The target was the SCP-2 sterol transfer family protein from Leptospira.

Target sequence: MEADNMINSTILECLTLFQEKVNENPRMKTLLKNWNPIILVESNDLNDKYFLTIKDTRIVDIQNNYSEDINHLIHLRANSENIVSVFSGKLNPANAFLNGTLEVFAQEKDQIKLDAISLVLWGI

Starting nanobody, numbered sequentially along the chain: QVQLQESGGGLVQAGGSLRLSCAASGRTSSINAMGWFRQAPGKEREFVAAILWIVDYTKYVDSVKGRFTISRDNSKNTVYLEMNSLKPEDTAVYYCGALRLLPSLIRIPEGYDYWGQGTQVTVSS

Folding the sequences together gives this model.
Amino acid sequence: MEADNMINSTILECLTLFQEKVNENPRMKTLLKNWNPIILVESNDLNDKYFLTIKDTRIVDIQNNYSEDINHLIHLRANSENIVSVFSGKLNPANAFLNGTLEVFAQEKDQIKLDAISLVLWGI
Amino acid sequence: QVQLQESGGGLVQAGGSLRLSCAASGRTSSINAMGWFRQAPGKEREFVAAILWIVDYTKYVDSVKGRFTISRDNSKNTVYLEMNSLKPEDTAVYYCGALRLLPSLIRIPEGYDYWGQGTQVTVSS
Repeated sequence: MEADNMINSTILECLTLFQEKVNENPRMKTLLKNWNPIILVESNDLNDKYFLTIKDTRIVDIQNNYSEDINHLIHLRANSENIVSVFSGKLNPANAFLNGTLEVFAQEKDQIKLDAISLVLWGI
Repeated sequence: QVQLQESGGGLVQAGGSLRLSCAASGRTSSINAMGWFRQAPGKEREFVAAILWIVDYTKYVDSVKGRFTISRDNSKNTVYLEMNSLKPEDTAVYYCGALRLLPSLIRIPEGYDYWGQGTQVTVSS
């Protein structure tokens, strides 16, 4: 119970900090222009789901439930440890994708944009 | 398929300047970043500088900051590397790379899908 709560809180805290870093970065005005996906972040060990809503060049919402009316869905899946590492800038998402520790279900153009966000945020 | 051709290398005295060019041809609309790497004899190919297309973002290795400038032309088919205050340790073959899919690997050779043949830069003391 307590360990599960800490792990879930860690993912949400990590995503909240990620949201802050995205929303404060002026380069996101160009990078996220006219790009309004819902990003599903799924932990395959905890079976948790987090939906990040991107709108107006910002992450405007993070929630653990979402309606079935998602027209532009990007789906990221990994174990909880790797999710935290990727979204805190400790693990390069491209390397994680190439070695299979991060699964990316997205169109090529969306994957390019996701990867560019990581580069702009952390200069990896 | 994209072809990259570097030019502008040569022999220069320490403290001098050179301008490298990399011209891309073929299916260039698929390129999302271009970068310069260099390789000295017996060394691994190392990152020098890169420029991203979809956002105004450039990145440099620390040893060249303030001395080198990467830029691109309006067509986005040619990138340049202006190299000033050159040092003997800048001596290497300089390679241009083009990256299609994974911009977060902009500093890593494995992230680049296309490479030029390289141009030699030699800085004498």

All structures and effects on binding described here came from a structure prediction model, not from laboratory measurement.

The first mutant combined Val55→Ile in the binder's CDR2 with Leu101→Pro in CDR3. It ranked far worse than the starting design and was discarded. Val55 had packed against target Arg27, and Leu101 against target Glu108 and Ile112, but the mutant could not be placed reliably. Proline may have distorted CDR3, although neither replacement was tested alone.

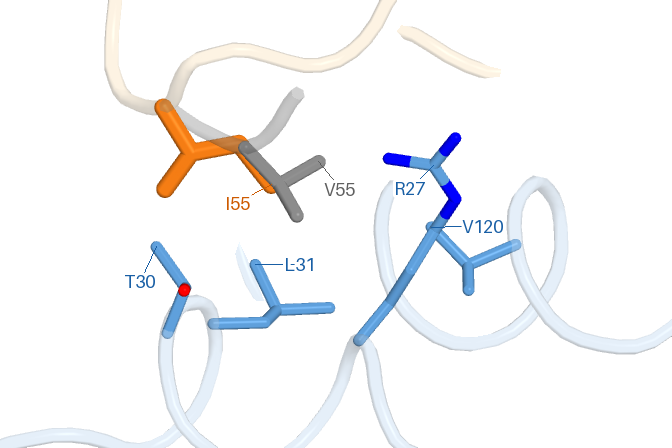
Val55→Ile near target Arg27, Thr30, Leu31 and Val120, with the old side chain gray, the new one orange and target residues blue. Only one of the repeated predictions is pictured each time, with dashes for its possible hydrogen bonds; the description keeps to bonds found in a majority of the models.

With Pro103→Val and Ile108→Gln in CDR3, predicted affinity was higher, and this mutant became the best design so far. Pro103 had rested on target Ile112, Asp115 and Ala116. Valine kept the latter two contacts and added a backbone hydrogen bond to Asp115, plausibly through the amide NH that proline lacks. Binder position 108 stayed peripheral, and the two contributions were not separated.

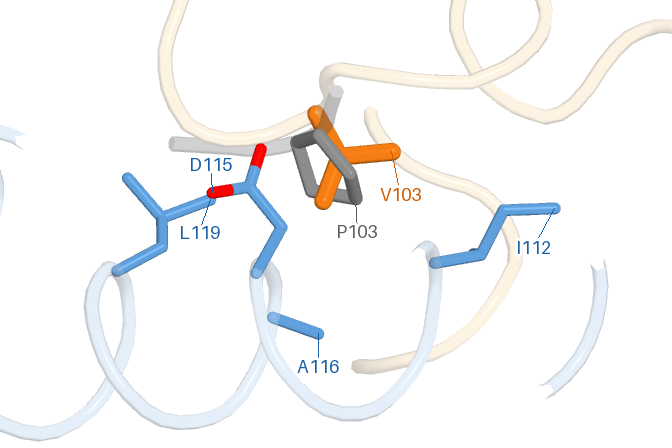
Pro103→Val beside target Ile112, Asp115, Ala116 and Leu119.

Pairing Lys59→Arg in CDR2 with Leu102→Phe in CDR3 left the ranking about the same, and the pair was not retained. Phenylalanine occupied the same hydrophobic patch as leucine, formed by target Ala94, Phe97 and Leu98. Arg59 only grazed target Gly123, whose backbone gained a hydrogen bond from binder Arg107.

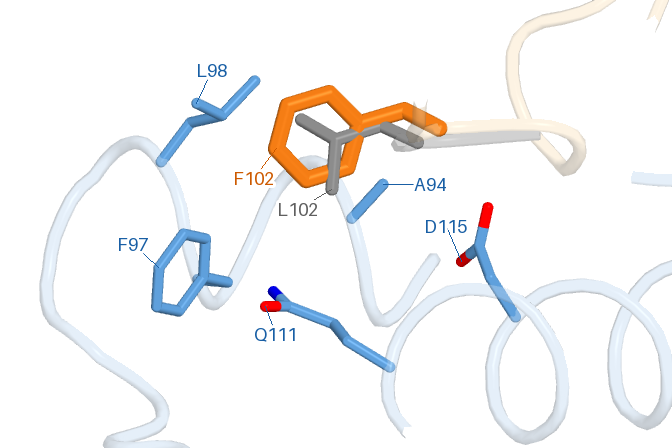
Leu102→Phe with target Ala94, Phe97, Leu98, Gln111 and Asp115.

Lys59→Arg together with Arg107→Leu was superior by the score, and both were carried forward. Lys59 had made no stable contact, whereas Arg59 now hydrogen-bonded to the backbone of target Gly123. Leu107, like the arginine before it, only brushed target Gly123 and Ile124, while binder Ile106 gained packing on target Leu119. Removing Arg107 may have left Gly123 free for Arg59.

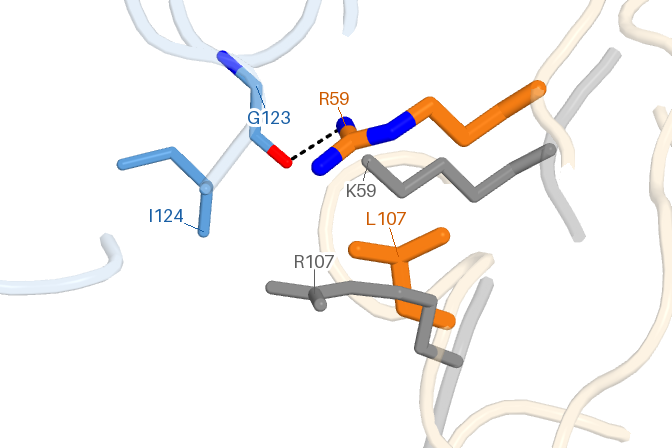
Arg107→Leu and Lys59→Arg near target Gly123 and Ile124.

The next mutant carried Val103→Leu, Leu105→Gln and Leu107→Gly in CDR3. Its predicted affinity was much lower, and it was set aside. Leu103 added packing on target Ile112, and Gln105 stayed on target Ala94 while forming a hydrogen bond to Asn95. However, Gly107 made no lasting contact, and binder Ser104 lost its backbone hydrogen bond to target Asp115. The contacts did not readily explain so large a decline, though glycine may have loosened the loop.

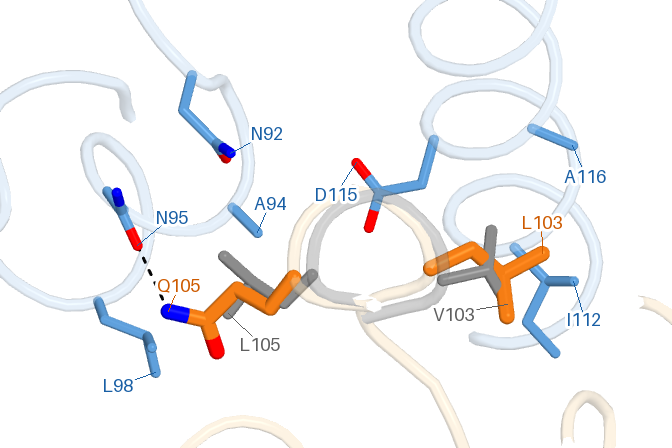
Val103→Leu and Leu105→Gln among target Asn92, Ala94, Asn95, Leu98, Ile112, Asp115 and Ala116.

Arg59→His with Leu107→Lys was expected to leave affinity essentially unchanged, so the best design so far stood. His59 lost the hydrogen bond to the backbone of target Gly123, but Lys107 formed one instead. The exchange suggested that either binder loop could supply this bond.

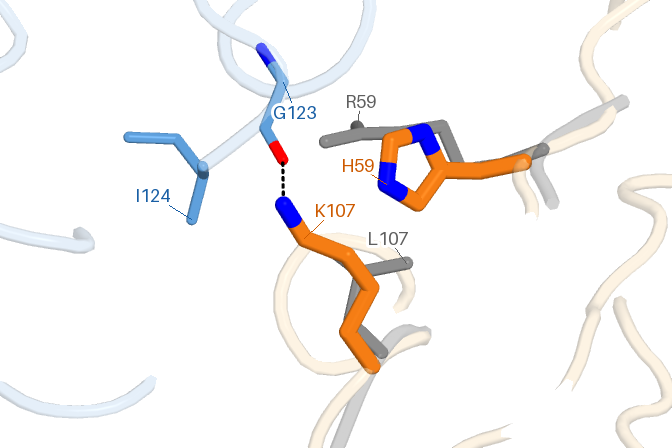
Leu107→Lys and Arg59→His near target Gly123 and Ile124.

A mutant bearing Tyr57→Glu, Val103→Trp and Ser104→Asn ranked far worse and was dropped. No dependable binding arrangement was predicted. Tyr57 had packed on target Leu119, Val103 on Asp115 and Ala116, and Ser104 had hydrogen-bonded to target Asn92 and Asp115. A charge beside leucine, or extra bulk at the two closely fitted CDR3 positions, could each have been responsible.

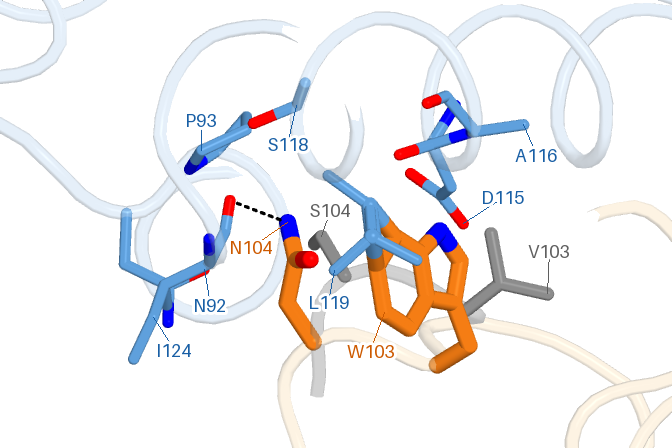
Ser104→Asn and Val103→Trp with target Asn92, Pro93, Asp115, Ala116 and Leu119.

The CDR3 replacements Leu101→Phe, Val103→Leu and Gln108→Gly were together inferior by the score and were not adopted. Phe101 preserved leucine's packing on target Glu108, Gln111 and Ile112, and Leu103 again reached Ile112. Glycine removed only the glancing contacts of binder Gln108 with target Asn92 and Asn95. Since the interface was largely intact, greater loop flexibility was a possible cause.

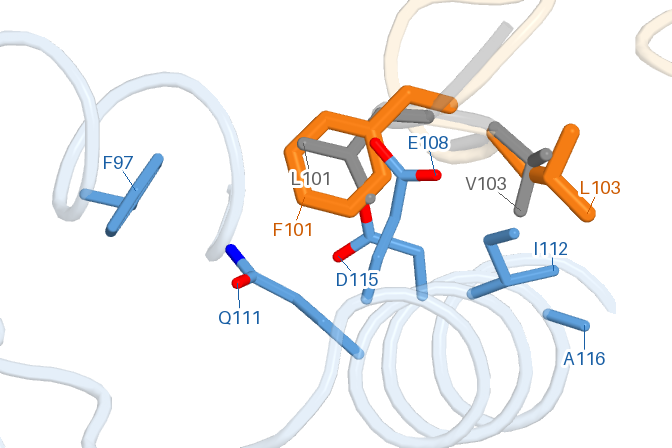
Val103→Leu and Leu101→Phe with target Phe97, Glu108, Gln111, Ile112, Asp115 and Ala116.

Introducing Ile54→Asp in CDR2 and Leu102→Ile in CDR3 was expected to reduce affinity sharply, and neither was kept. Ile54 had packed on target Leu31, Ile112 and Ala116, whereas aspartate made only marginal contact with target Thr30. Ile102 no longer sat firmly on the target's Ala94, Phe97 and Leu98 patch, and binder Ser104 and Leu105 also lost contacts. A carboxylate probably suited the first hydrophobic site poorly, and a β-branched side chain may have had the wrong shape for the second.

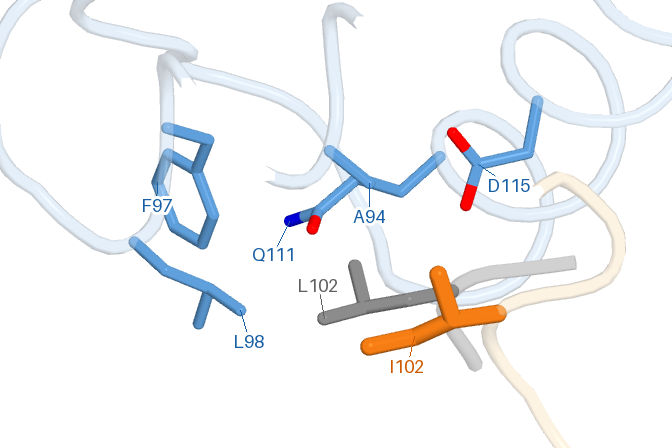
Leu102→Ile with target Ala94, Phe97, Leu98, Gln111 and Asp115.

Combining Leu101→Phe, Leu102→Phe and Val103→Leu gave a mutant that ranked better and became the best design so far. Both phenylalanines kept the target partners of the leucines they replaced, and Leu103 added target Ile112 while retaining the backbone hydrogen bond to Asp115. In CDR2, Leu52 gained packing on target Leu119, and Val55 and Tyr57 on target Arg27. The salt bridge from binder Arg100 to target Glu108 was lost, as was packing by binder Asn32 and Ile54 on target Ile112.

The larger side chains may have covered the target's helices more fully. This mutant differed from the earlier one bearing Phe101 and Leu103 only in having Phe102 and keeping Gln108, so one or both of those features accounted for their different outcomes.

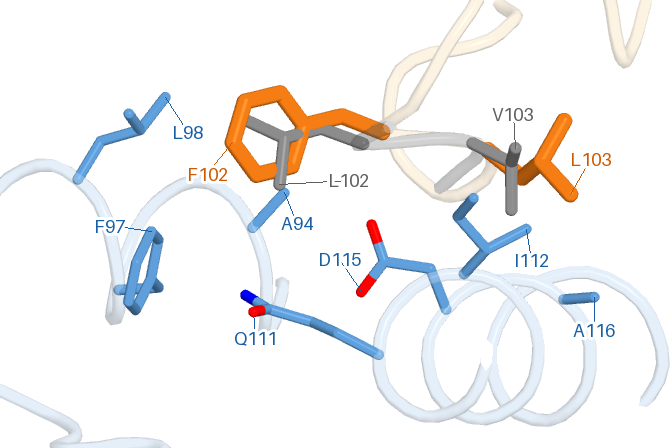
Leu102→Phe and Val103→Leu with target Ala94, Phe97, Leu98, Ile112, Asp115 and Ala116.

For Arg100→Tyr, Phe102→Ala and Leu105→Gly in CDR3, predicted affinity was far lower, and the mutant was rejected. Position 100 remained at the fringe of target Ile112. Ala102 no longer packed on target Ala94, Phe97 and Leu98, and Gly105 gave up leucine's contact with Ala94. Binder Phe101 also came away from target Gln111 and Ile112. Uncovering the hydrophobic patch was the likeliest explanation.

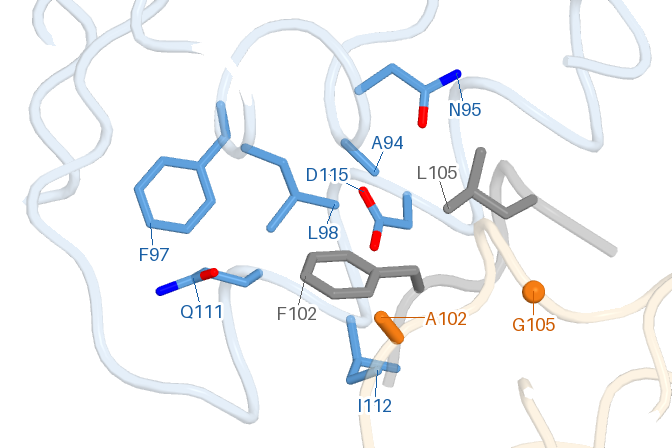
Phe102→Ala and Leu105→Gly with target Ala94, Asn95, Phe97, Leu98, Ile112 and Asp115.

The mutant with Arg59→Gln and Phe101→Arg was comparable by the score and did not displace the best design so far. Glutamine preserved both the hydrogen bond and the packing at target Gly123. Arg101 stayed against target Glu108 and traded packing on Gln111 and Ile112 for a hydrogen bond to Gln111, while binder Arg100 regained its salt bridge to Glu108. At this partly polar site, polar interactions apparently made up for the aromatic ring.

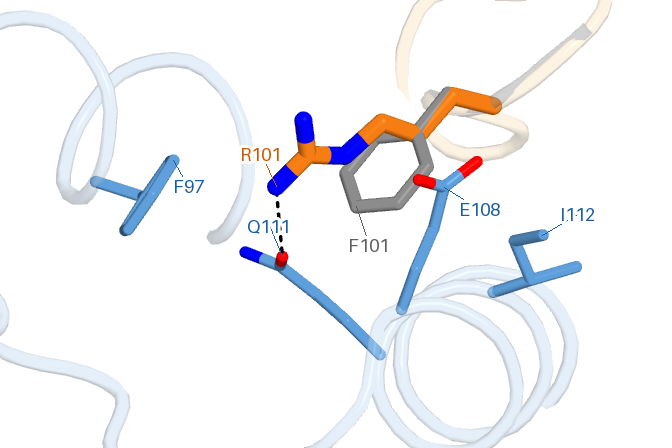
Phe101→Arg with target Phe97, Glu108, Gln111 and Ile112.

Asp56→Asn in CDR2 with Ser104→Asp in CDR3 ranked much worse and was not taken further. The model found no convincing placement on the target. Asp56 had made a backbone hydrogen bond to target Arg27, and Ser104 had hydrogen-bonded to target Asn92, Asp115 and the backbone of Ala94. Aspartate at 104 would bring a larger, negative group next to Asp115, probably disrupting that network, but the replacement at 56 could also have contributed.

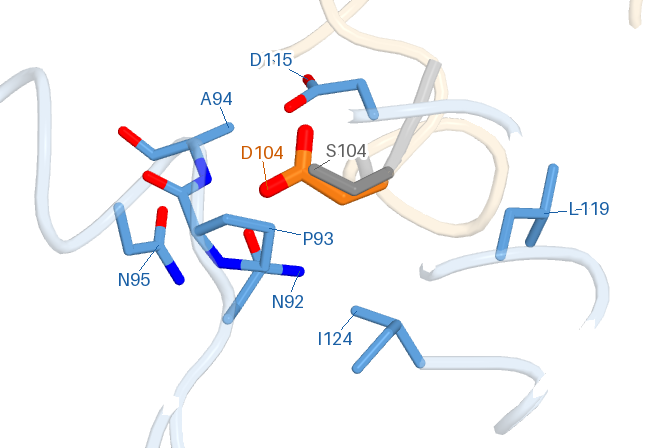
Ser104→Asp, laid onto the earlier design's pose, with target Asn92, Pro93, Ala94, Asn95 and Asp115.

Asn32→Val in CDR1 and Phe101→Ser in CDR3 were together expected to reduce affinity greatly and were discarded. Val32 packed on target Ile112, which asparagine had only skimmed. Ser101 kept Ile112 but lost target Glu108 and Gln111, and binder Leu103 lost its own contact with Ile112. Serine was probably too short to span a site that leucine, phenylalanine and arginine had all reached across.

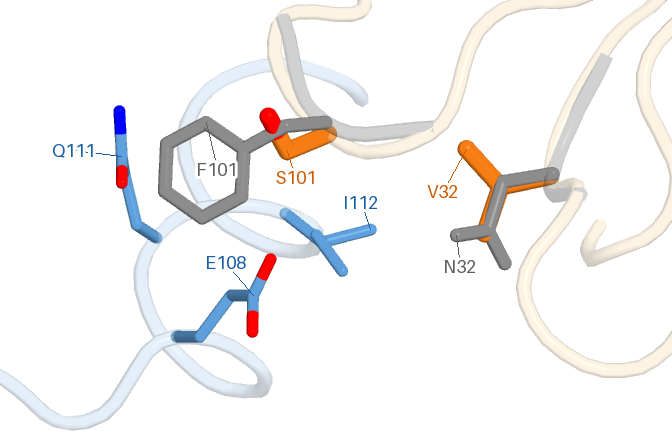
Phe101→Ser and Asn32→Val with target Glu108, Gln111 and Ile112.

A further mutant contained Tyr57→Lys, Arg100→Leu and Leu107→Phe. It was markedly inferior by the score and was not kept. Its position on the target was too uncertain to assign contacts. Tyr57 had packed on target Arg27, Leu119 and Val120, whereas the other two positions had been marginal. Lysine would remove the ring and place a positive charge near Arg27, a plausible but unproven cause.

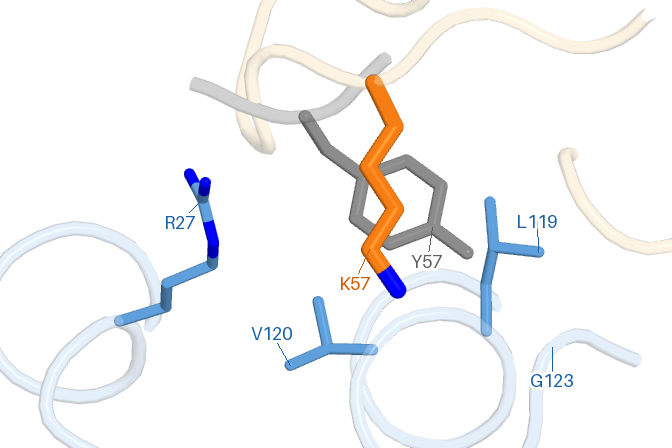
Tyr57→Lys with target Arg27, Leu119, Val120 and Gly123.

The best design overall carried Lys59→Arg, Leu101→Phe, Leu102→Phe, Pro103→Leu, Arg107→Leu and Ile108→Gln. It ranked far better than the starting nanobody, and its interface was predicted with confidence.

Final sequence: QVQLQESGGGLVQAGGSLRLSCAASGRTSSINAMGWFRQAPGKEREFVAAILWIVDYTRYVDSVKGRFTISRDNSKNTVYLEMNSLKPEDTAVYYCGALRFFLSLILQPEGYDYWGQGTQVTVSS

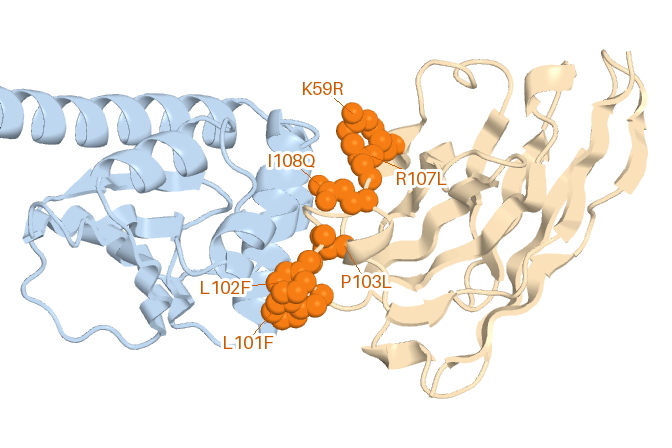
The final complex, with the target pale blue, the binder pale orange and side chains that differ from the start shown as orange spheres.

Overall, the predictions favored a largely hydrophobic CDR3 laid against the target's helices and secured by hydrogen bonds. Binder position 101 suited a large side chain reaching target Glu108 and Gln111, and position 102 suited leucine or phenylalanine on target Ala94, Phe97 and Leu98, with Leu105 alongside. Position 103 suited valine or leucine, with a backbone hydrogen bond to target Asp115, and position 104 a small serine bridging target Asn92 and Asp115. In CDR2, the favored designs kept Ile54 and Val55 near target Leu31, Asp56 by Arg27, and Tyr57 across Arg27, Leu119 and Val120. They also offered the backbone of target Gly123 a donor, from arginine or glutamine at binder position 59 or lysine at 107.

The predictions disfavored mutants with charges at binder positions 54 or 57, proline or serine at 101, alanine or isoleucine at 102, tryptophan at 103, asparagine or aspartate at 104, or glycine at 105, 107 or 108. Because every mutant combined replacements, these preferences remained inferences from combinations.